Researcher: A tryptophan in a loop stands out at this site on a Fusarium dynamin family protein. Here are the sequences.

Target: MSRSTSSVGAMTPATTSEAGQTDYWLDSSSEGINTPTSSESGDNTTTFIGLTRKSDPHHDGRYIILDVSRSRALTCHGGHLRLEAINLNNPHRHVSEQAQWECNERGGFRGFKNIAEGTFLGHDIWWDFYAKVYHHKGWEDFTLRGREGGLYLIQSLEWWTQRQVSAKEDGSGLFRQDDGGTLWEFVKVAN

Starting nanobody: QVQLVESGGGLVQTGDSLRLSCAASGRTFGIVKLGWFRQAPGKERELVAAITISTGTTYYADFAKGRFTISRDNAKNMLYLRMSSLKPEDTAVYYCAAKVLPEDTEPPEYDDYWGQGTQVTVSS

A model of the two together, with the target as the first chain:
């Protein structure tokens, strides 16, 4: 008989919103109508200073990993993954480190280290997804498959089979999907 | 604090069917997943199929899809694996396992519990 123990992170409901400029941790009642695009200025007012939409993720870059269909960012709280609403219309606000992921590469695979936790996106022996370990090894290996519009499928590898890593509808985490799959956008975070 | 006892293994022919059973006992209220794993000689233990207790959602490894069916009987604390169209490569020790949240911690800390395993041997 064997026993193993996994460390997991905190469960966090919707984040508080005290200042509309600096917090993307808003509940569903907080709209992101802070900085509408105006064509009258003629300036590039829609440019997200510090954020670059539809990026190709490269090693050592920092990214928000966005589920485009639901406008939710992948976040990590104490090792637990969530999909949380995010307002990208205010590029001067601070993006929480829980929503930021450093991309790296190992042996042709991508890894994603959560900036707040310092832990890598991965799975356990049950194929439940977490960001709990401080290393990038086989269970933290992912591949990206490009799709139209600068979007990606994220795939995990089981031997020779790749399956999509998709967002759960209720935002409580990720799961492996055989057909279809969540389309992810990588939003590069400057600095 | 969770005990798991497997039964139903044995020697069968290629193409046969077999049903594995697992009785769970002890402090079962904290079980969040039940599943079957297997380990062939010289290989790593691998997930075959699992059920999430709260939702009833099932997962199957690629090699199991279309051939194996996981099910449970909540009233009896029993977990089953029906295996059909068995192949020699399915030869392994099959383990019943439970993923347990022993108390409502923050952050949650899960423990894995394992049965002693039951041998399945598929001859050609």
């Amino acid at each position: 008989m064997s026993r193993s123990t996994s460390s997991v992170g905190a469960m966090t409901p919707a984040t508080t919103s005290e200042a509309g400029q600096t917090d993307y941790w808003l509940d569903s009642s907080s709209e992101g109508i802070n900085t509408p695009t105006s064509s009258e200025s003629g300036d590039n007012t829609t440019t997200f200073i510090g954020l670059t939409r539809k990026s190709d993720p490269h090693h050592d870059g920092r990214y928000i990993i966005l589920d485009v269909s639901r406008s939710r960012a992948l976040t990590c709280h104490g090792g637990h993954l969530r999909l949380e609403a995010i307002n990208l219309n205010n590029p001067h606000r601070h993006v929480s480190e829980q929503a930021q992921w450093e991309c790296n590469e190992r042996g042709g695979f991508r890894g994603f280290k959560n900036i707040a936790e310092g832990t890598f996106l991965g799975h356990d022996i049950w194929w439940d997804f977490y960001a709990k370990v401080y290393h990038h090894k086989g269970w933290e290996d992912f591949t990206l498959r490009g799709r139209e519009g600068g979007l990606y499928l994220i795939q995990s590898l089981e031997w020779w089979t790749q399956r999509q890593v998709s967002a759960k509808e209720d935002g409580s985490g990720l799961f492996r999907q055989d057909d279809g799959g969540t389309l992810w956008e990588f939003v590069k975070v400057a600095n | 604090q969770v005990q798991l006892v497997e039964s139903g293994g044995g020697l069968v022919q290629t193409g046969d069917s077999l049903r594995l059973s697992c009785a769970a006992s002890g402090r079962t209220f904290g079980i969040v997943k039940l599943g079957w794993f297997r380990q062939a000689p010289g290989k790593e233990r691998e997930l075959v199929a699992a059920i999430t207790i709260s939702t009833g959602t099932t997962y199957y490894a690629d090699f199991a899809k279309g051939r194996f069916t996981i099910s449970r009987d909540n009233a009896k604390n029993m977990l089953y694996l029906r295996m059909s169209s068995l192949k020699p490569e399915d030869t392994a020790v099959y383990y019943c396992a439970a993923k347990v949240l022993p108390e409502d911690t923050e952050p949650p800390e899960y423990d894995d519990y394992w049965g002693q395993g039951t041998q399945v041997t598929v001859s050609s």

What surrounds that tryptophan?

Modeller: All structures and binding outcomes here are computed, not measured. Numbering is sequential along each chain, rather than by an antibody scheme. The target's Trp126 lies against the nanobody's Lys33, Phe37, Leu47, Ala50, Ala97, Lys99 and Asp112, with the target's Asp124 and Asp128 nearby. This design is the initial template for mutations.

Researcher: The first trial combines Pro108Trp, Tyr110His and Asp112Leu in CDR3. What happens?

Modeller: Predicted binding is weaker, so the template stays. Pro108 rested against the target's Val8 and His80, whereas tryptophan only grazes its Lys132. His110 loses the tyrosine's contact with Val8, and Leu112 still touches Trp126 but cannot make the aspartate's hydrogen bonds to it and to the target's Ser4. The pose shifts, and no single mutation can be blamed.

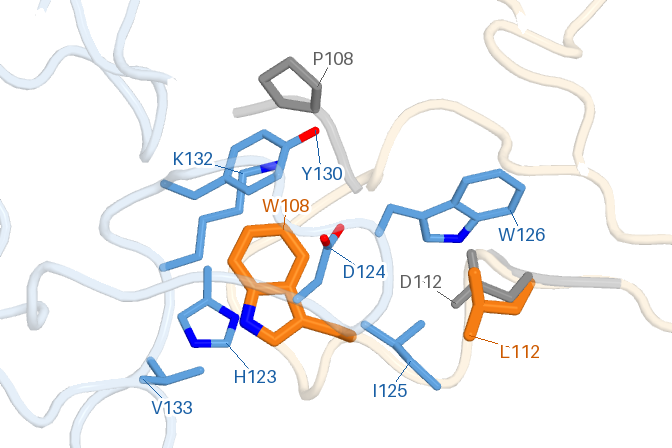
Pro108Trp and Asp112Leu near the target's Trp126 and Lys132, with old side chains gray, new ones orange and target residues blue. In every panel, a dashed line is a polar contact in that particular model; only those that persist from model to model count as bonds in the text.

Researcher: What about Pro108Ala, Glu109Arg and Tyr110His, along the same loop?

Modeller: Predicted binding is essentially unchanged, and the template is kept. In a shifted pose, Ala108 meets the target's Gly79, Tyr130 and Lys132, while His110 touches its Asp124 and hydrogen-bonds to Lys132. These contacts may offset those lost with Val8 and His80. Neither residue at 109 makes a lasting contact.

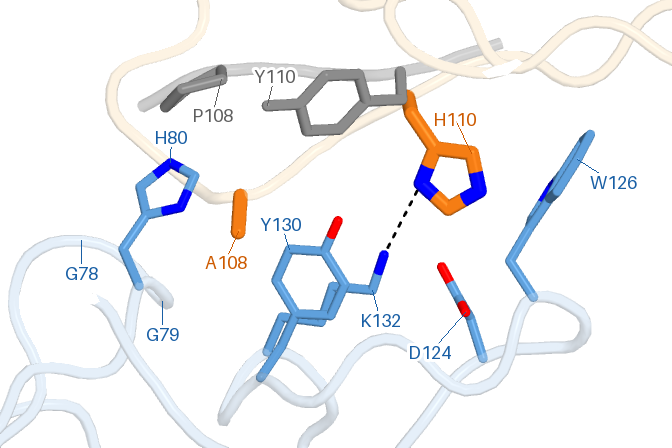
Pro108Ala and Tyr110His with the target's Gly79, Asp124, Tyr130 and Lys132.

Researcher: And Asp112Glu alone?

Modeller: It is predicted to be neutral and is not retained. The longer side chain gives up the hydrogen bonds to Ser4 and Trp126 and brings its negative charge near the target's Asp124. Those bonds therefore seem dispensable.

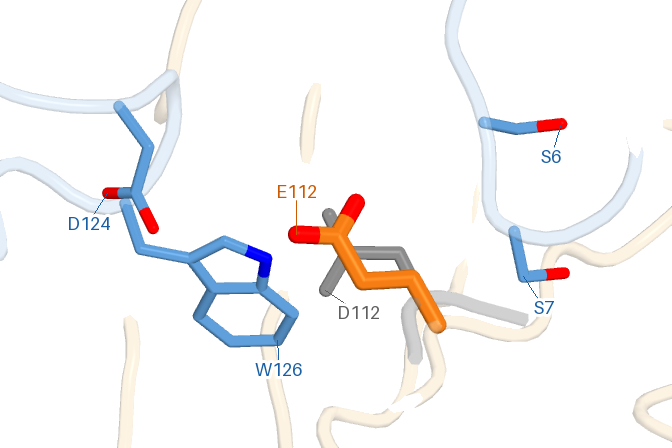
Asp112Glu beside the target's Asp124 and Trp126.

Researcher: How does Gly35Asp in CDR1 fare with Ala98Val and Tyr113Phe in CDR3?

Modeller: Predicted affinity decreases sharply, and the trio is dropped. In the template, Gly35 and Ala98 just brush Trp126, and Tyr113 has no stable contact. The variant cannot be placed reliably, so its contacts are unknown. Added bulk or charge near the tryptophan is a possible cause.

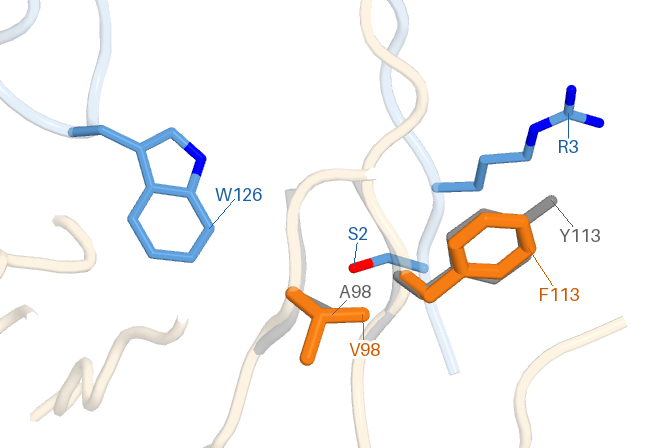
Tyr113Phe and Ala98Val with the target's Ser2, Arg3 and Trp126.

Researcher: Next is Lys33Asn in CDR1, with Lys99Ile and Pro108Leu.

Modeller: The modelled interaction gets much weaker, with no dependable pose, so the template stands. Both lysines lay against Trp126. Lys33 formed a salt bridge with Asp128, and Lys99 with both Asp124 and Asp128. Uncharged replacements cannot do that, although the loss of proline may contribute too.

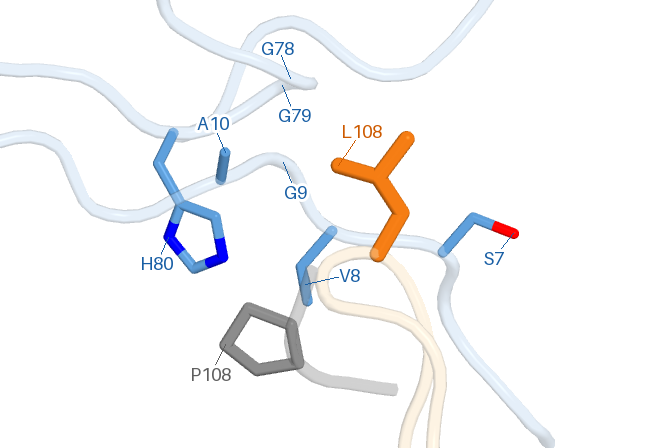
Pro108Leu near the target's Val8 and His80.

Researcher: What does Lys99Leu do by itself?

Modeller: It is predicted to be strongly deleterious and is discarded. No reliable pose emerges. Leucine can offer a greasy surface to Trp126, but it lacks the amino group that pairs with both aspartates and hydrogen-bonds to the target's Tyr130. Hydrophobic contact alone appears insufficient at this CDR3 position.

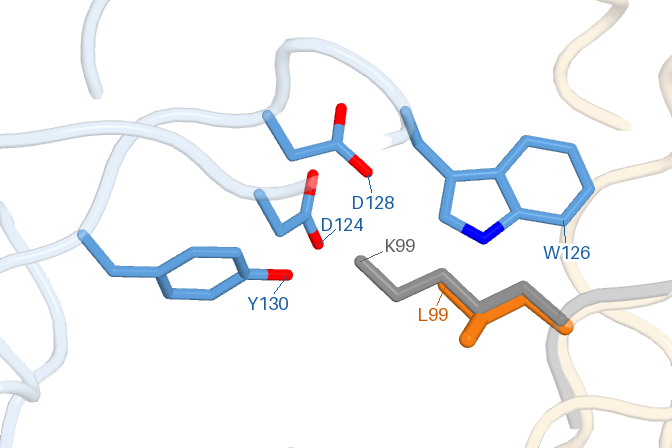
Lys99Leu among the target's Asp124, Trp126, Asp128 and Tyr130.

Researcher: How about Pro107His, further along CDR3?

Modeller: Predicted affinity holds about level, and proline stays. It only skimmed the target's Gly78, and histidine finds no steady partner. Elsewhere, the nanobody's Asp62 loses its hydrogen bond and packing with the target's Thr161, apparently at little cost.

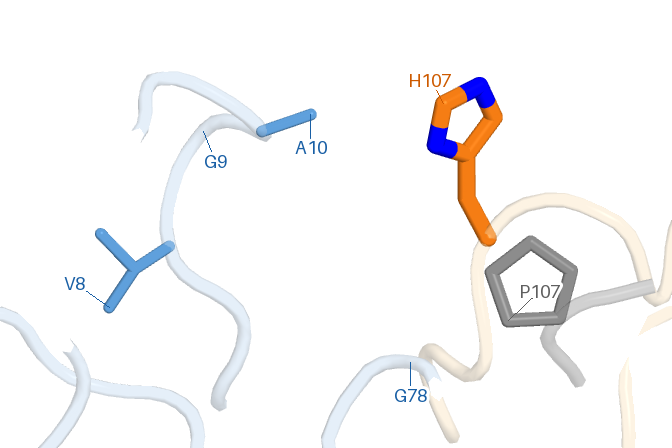
Pro107His near the target's Val8 and Gly78.

Researcher: Suppose Lys33Glu, Lys99Asn and Tyr110Lys come together.

Modeller: Predicted binding is greatly reduced, so none is kept. There is no trustworthy pose, but asparagine cannot replace Lys99's salt bridges, and glutamate at 33 would probably repel Asp128. The lysine at 110, replacing the tyrosine that touched Val8, does not rescue the combination.

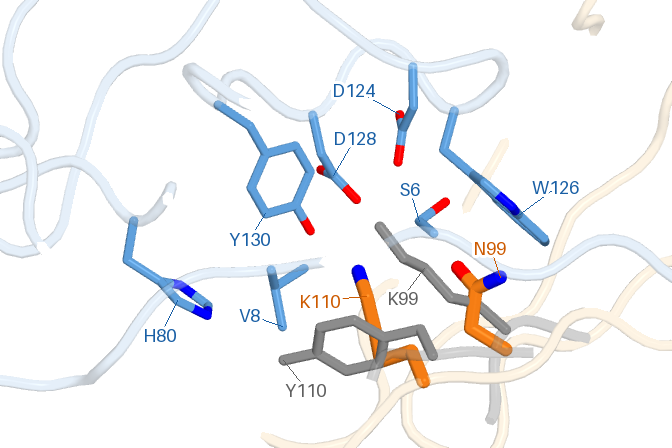
Tyr110Lys and Lys99Asn with the target's Val8, Asp124, Trp126 and Asp128.

Researcher: What follows from Asp111Tyr in CDR3?

Modeller: The prediction is neutral, leaving the template in place. Aspartate formed a salt bridge with the target's Arg3, and tyrosine makes no persistent contact. That charge pair near the target's N-terminus seems to contribute little.

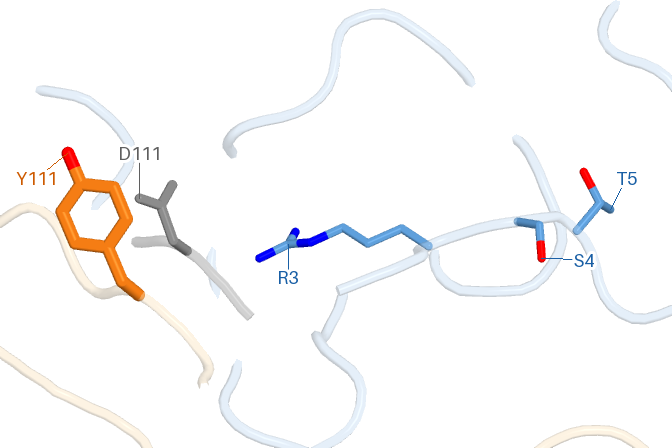
Asp111Tyr near the target's Arg3, Ser4 and Thr5.

Researcher: And Gly35Phe?

Modeller: Predicted binding is far weaker, and glycine remains. It sat at the edge of Trp126, and with phenylalanine no convincing pose is found. Since aspartate here was also part of a much weaker prediction, glycine probably leaves room that the tryptophan needs.

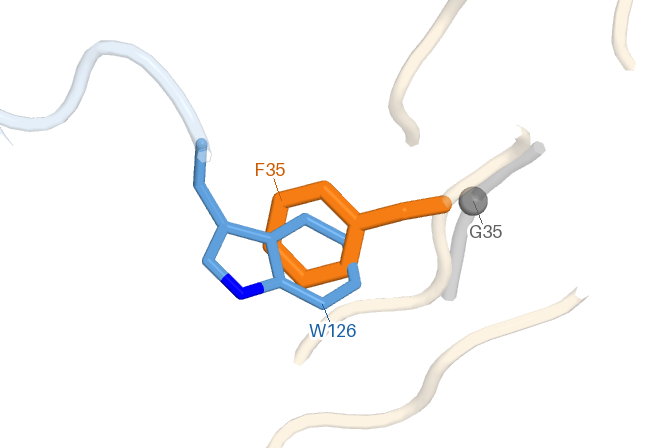
Gly35Phe beside the target's Trp126.

Researcher: What does Ala98Met give?

Modeller: A large decrease in predicted affinity, so it is set aside. Alanine made only glancing contact with Trp126, and the variant's placement is uncertain. As may be true of valine earlier, a larger side chain could disturb the base of CDR3, though the contacts do not establish this.

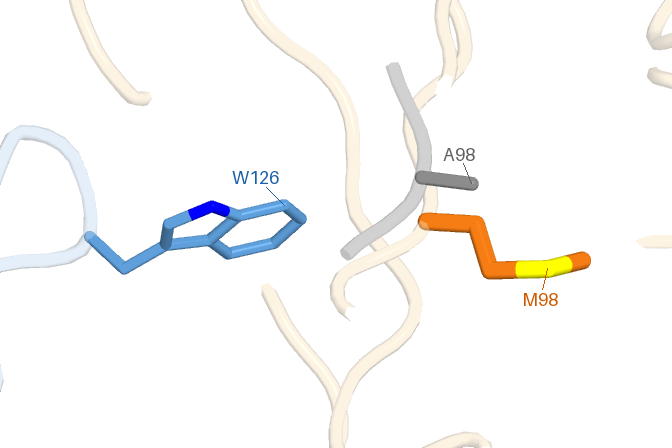
Ala98Met near the target's Trp126.

Researcher: Then Lys33His, on its own?

Modeller: The modelled interaction gets far weaker, with no credible pose, and lysine is retained. Histidine is shorter and mostly uncharged, so it is unlikely both to flank Trp126 and to pair with Asp128. A need for reach and positive charge would also fit the asparagine and glutamate variants.

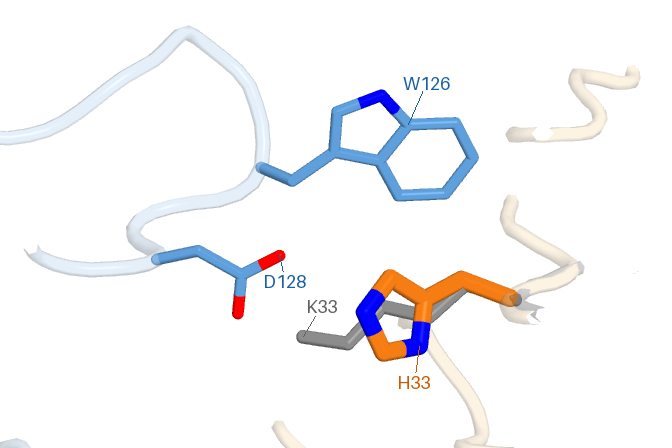
Lys33His beside the target's Trp126 and Asp128.

Researcher: How do Ala97Met, Lys99Leu and Glu109Trp behave together in CDR3?

Modeller: They are predicted to be highly deleterious and are not carried forward. Ala97 touched Trp126, Glu109 had no regular partner, and the new contacts cannot be determined. Lys99Leu alone already causes a large predicted loss, so this says little about the other two.

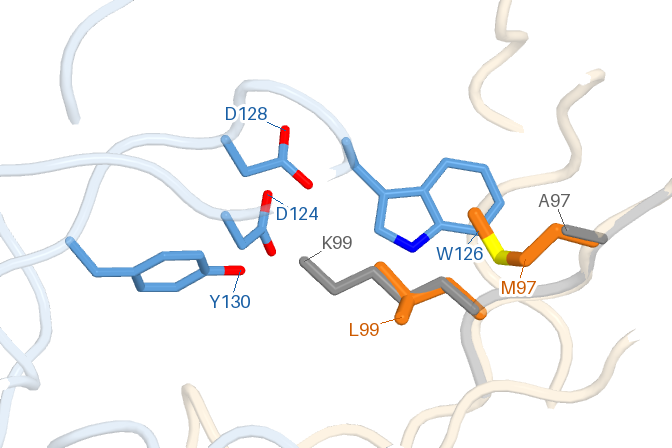
Lys99Leu and Ala97Met with the target's Asp124, Trp126, Asp128 and Tyr130.

Researcher: What about Asp104Asn, also in CDR3?

Modeller: Predicted binding is about the same, and the template is unaltered. Neither side chain engages the target consistently, which may be why removing the charge matters so little.

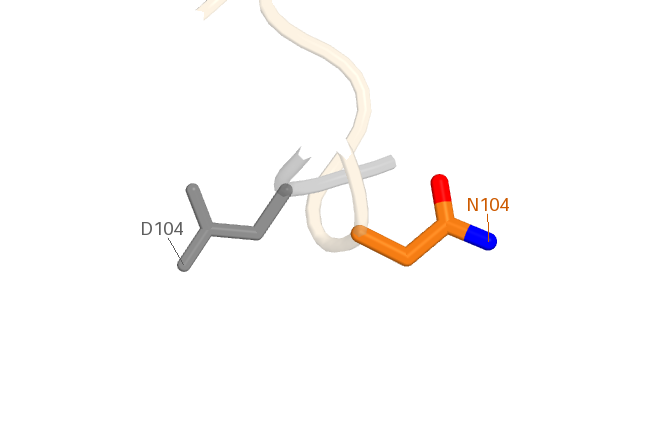
Asp104Asn, with no target residue close enough to be drawn.

Researcher: Now take Phe29Ser in CDR1, with Pro102Arg and Asp112Ser in CDR3.

Modeller: Predicted binding is improved, and this becomes the template. Positions 29 and 102 make no stable target contact before or after. Ser112 keeps the hydrogen bond to Trp126, though not the packing against it or the bond to Ser4. The nanobody's Leu47 gains contact with the target's Trp127, and its Glu109 forms a salt bridge with Lys132. Shedding a negative charge near the acidic patch might help, but no mutation can be credited individually.

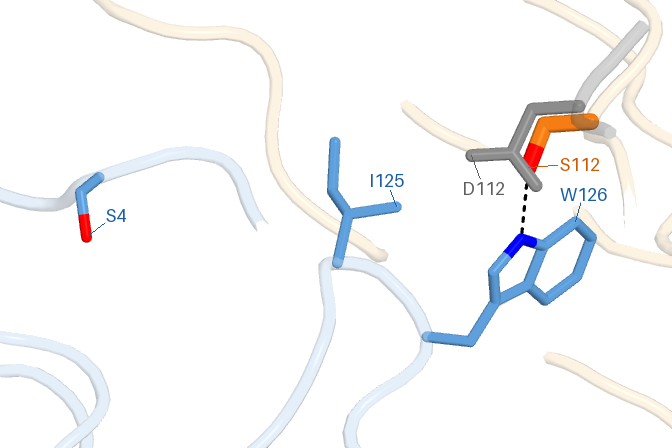
Asp112Ser with the target's Ser4, Ile125 and Trp126.

Researcher: On that template, what does Thr52Ile in CDR2 do?

Modeller: Predicted affinity increases, making this the new template. Neither residue holds a contact with the target, so the effect looks indirect. The pose shifts: the nanobody's Arg45 meets the target's Ile125, its Tyr59 trades a hydrogen bond with Arg176 for one with the Trp126 backbone, and its Asp62 gains a backbone hydrogen bond with Glu158. Leu47 leaves Trp126, and Pro108 loses a backbone hydrogen bond with His80. The contacts do not explain why isoleucine prompts this.

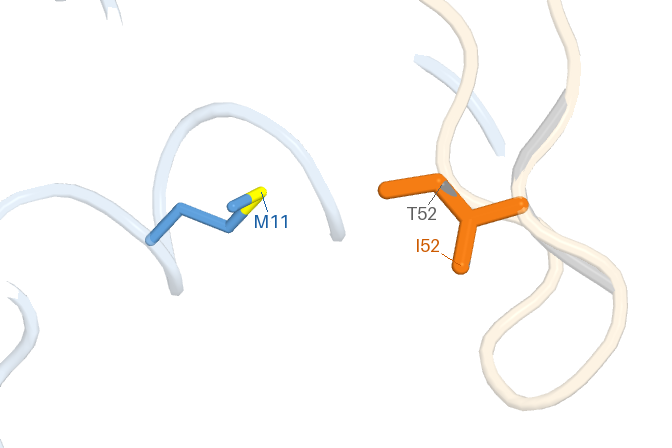
Thr52Ile with the target's Met11.

Researcher: And Thr58Arg, in the same loop?

Modeller: It is predicted to be neutral, so threonine stays. The pose moves, but neither residue finds a lasting partner on the target, and the added charge brings no evident benefit.

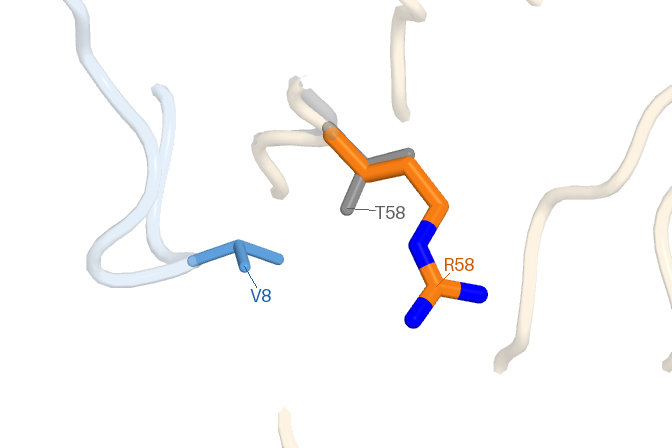
Thr58Arg with the target's Val8.

Researcher: Which design comes out best overall?

Modeller: The one carrying Phe29Ser, Thr52Ile, Pro102Arg and Asp112Ser. Its predicted binding is much stronger than that of the starting nanobody, and its interface is modelled with confidence.

Final sequence: QVQLVESGGGLVQTGDSLRLSCAASGRTSGIVKLGWFRQAPGKERELVAAIIISTGTTYYADFAKGRFTISRDNAKNMLYLRMSSLKPEDTAVYYCAAKVLREDTEPPEYDSYWGQGTQVTVSS

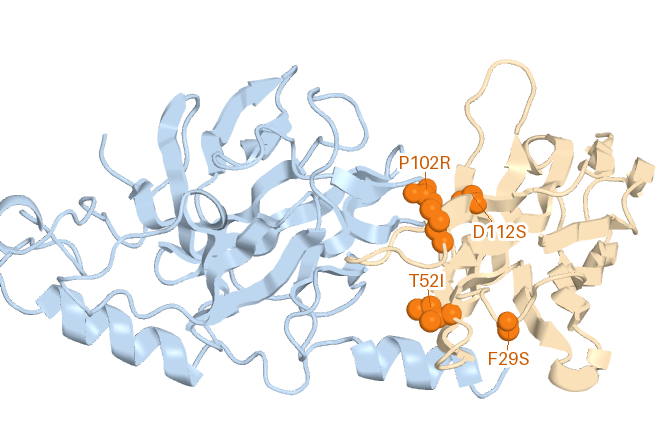
The whole final complex, with the target pale blue, the nanobody pale orange and side chains that differ from the start as orange spheres.

Researcher: So what does this target want from a binder?

Modeller: The predictions favor enclosing the target's Trp126 while pairing with its Asp124 and Asp128. The nanobody's Lys33 and Lys99 do both, with long, positively charged side chains. Phe37, Ala50 and Ala97 supply nonpolar surface around the tryptophan, Ser112 and Tyr59 add hydrogen bonds, and Gly35 and Ala98 are best left small.

Around that core, the best design covers the target's Ile125 with Phe37, Arg45 and Trp114, and its Trp127 with Leu47, Tyr59 and Ala61. The nanobody's Glu109 and Lys65 form salt bridges with the target's Lys132 and Asp178, respectively, although these outer contacts are not tested individually.

The predictions also favor Ile52 and the combination of Ser29, Arg102 and Ser112, while positions 58, 104, 107 and 111 tolerate the substitutions tried. They argue most strongly against replacing either central lysine or adding bulk at 35 or 98.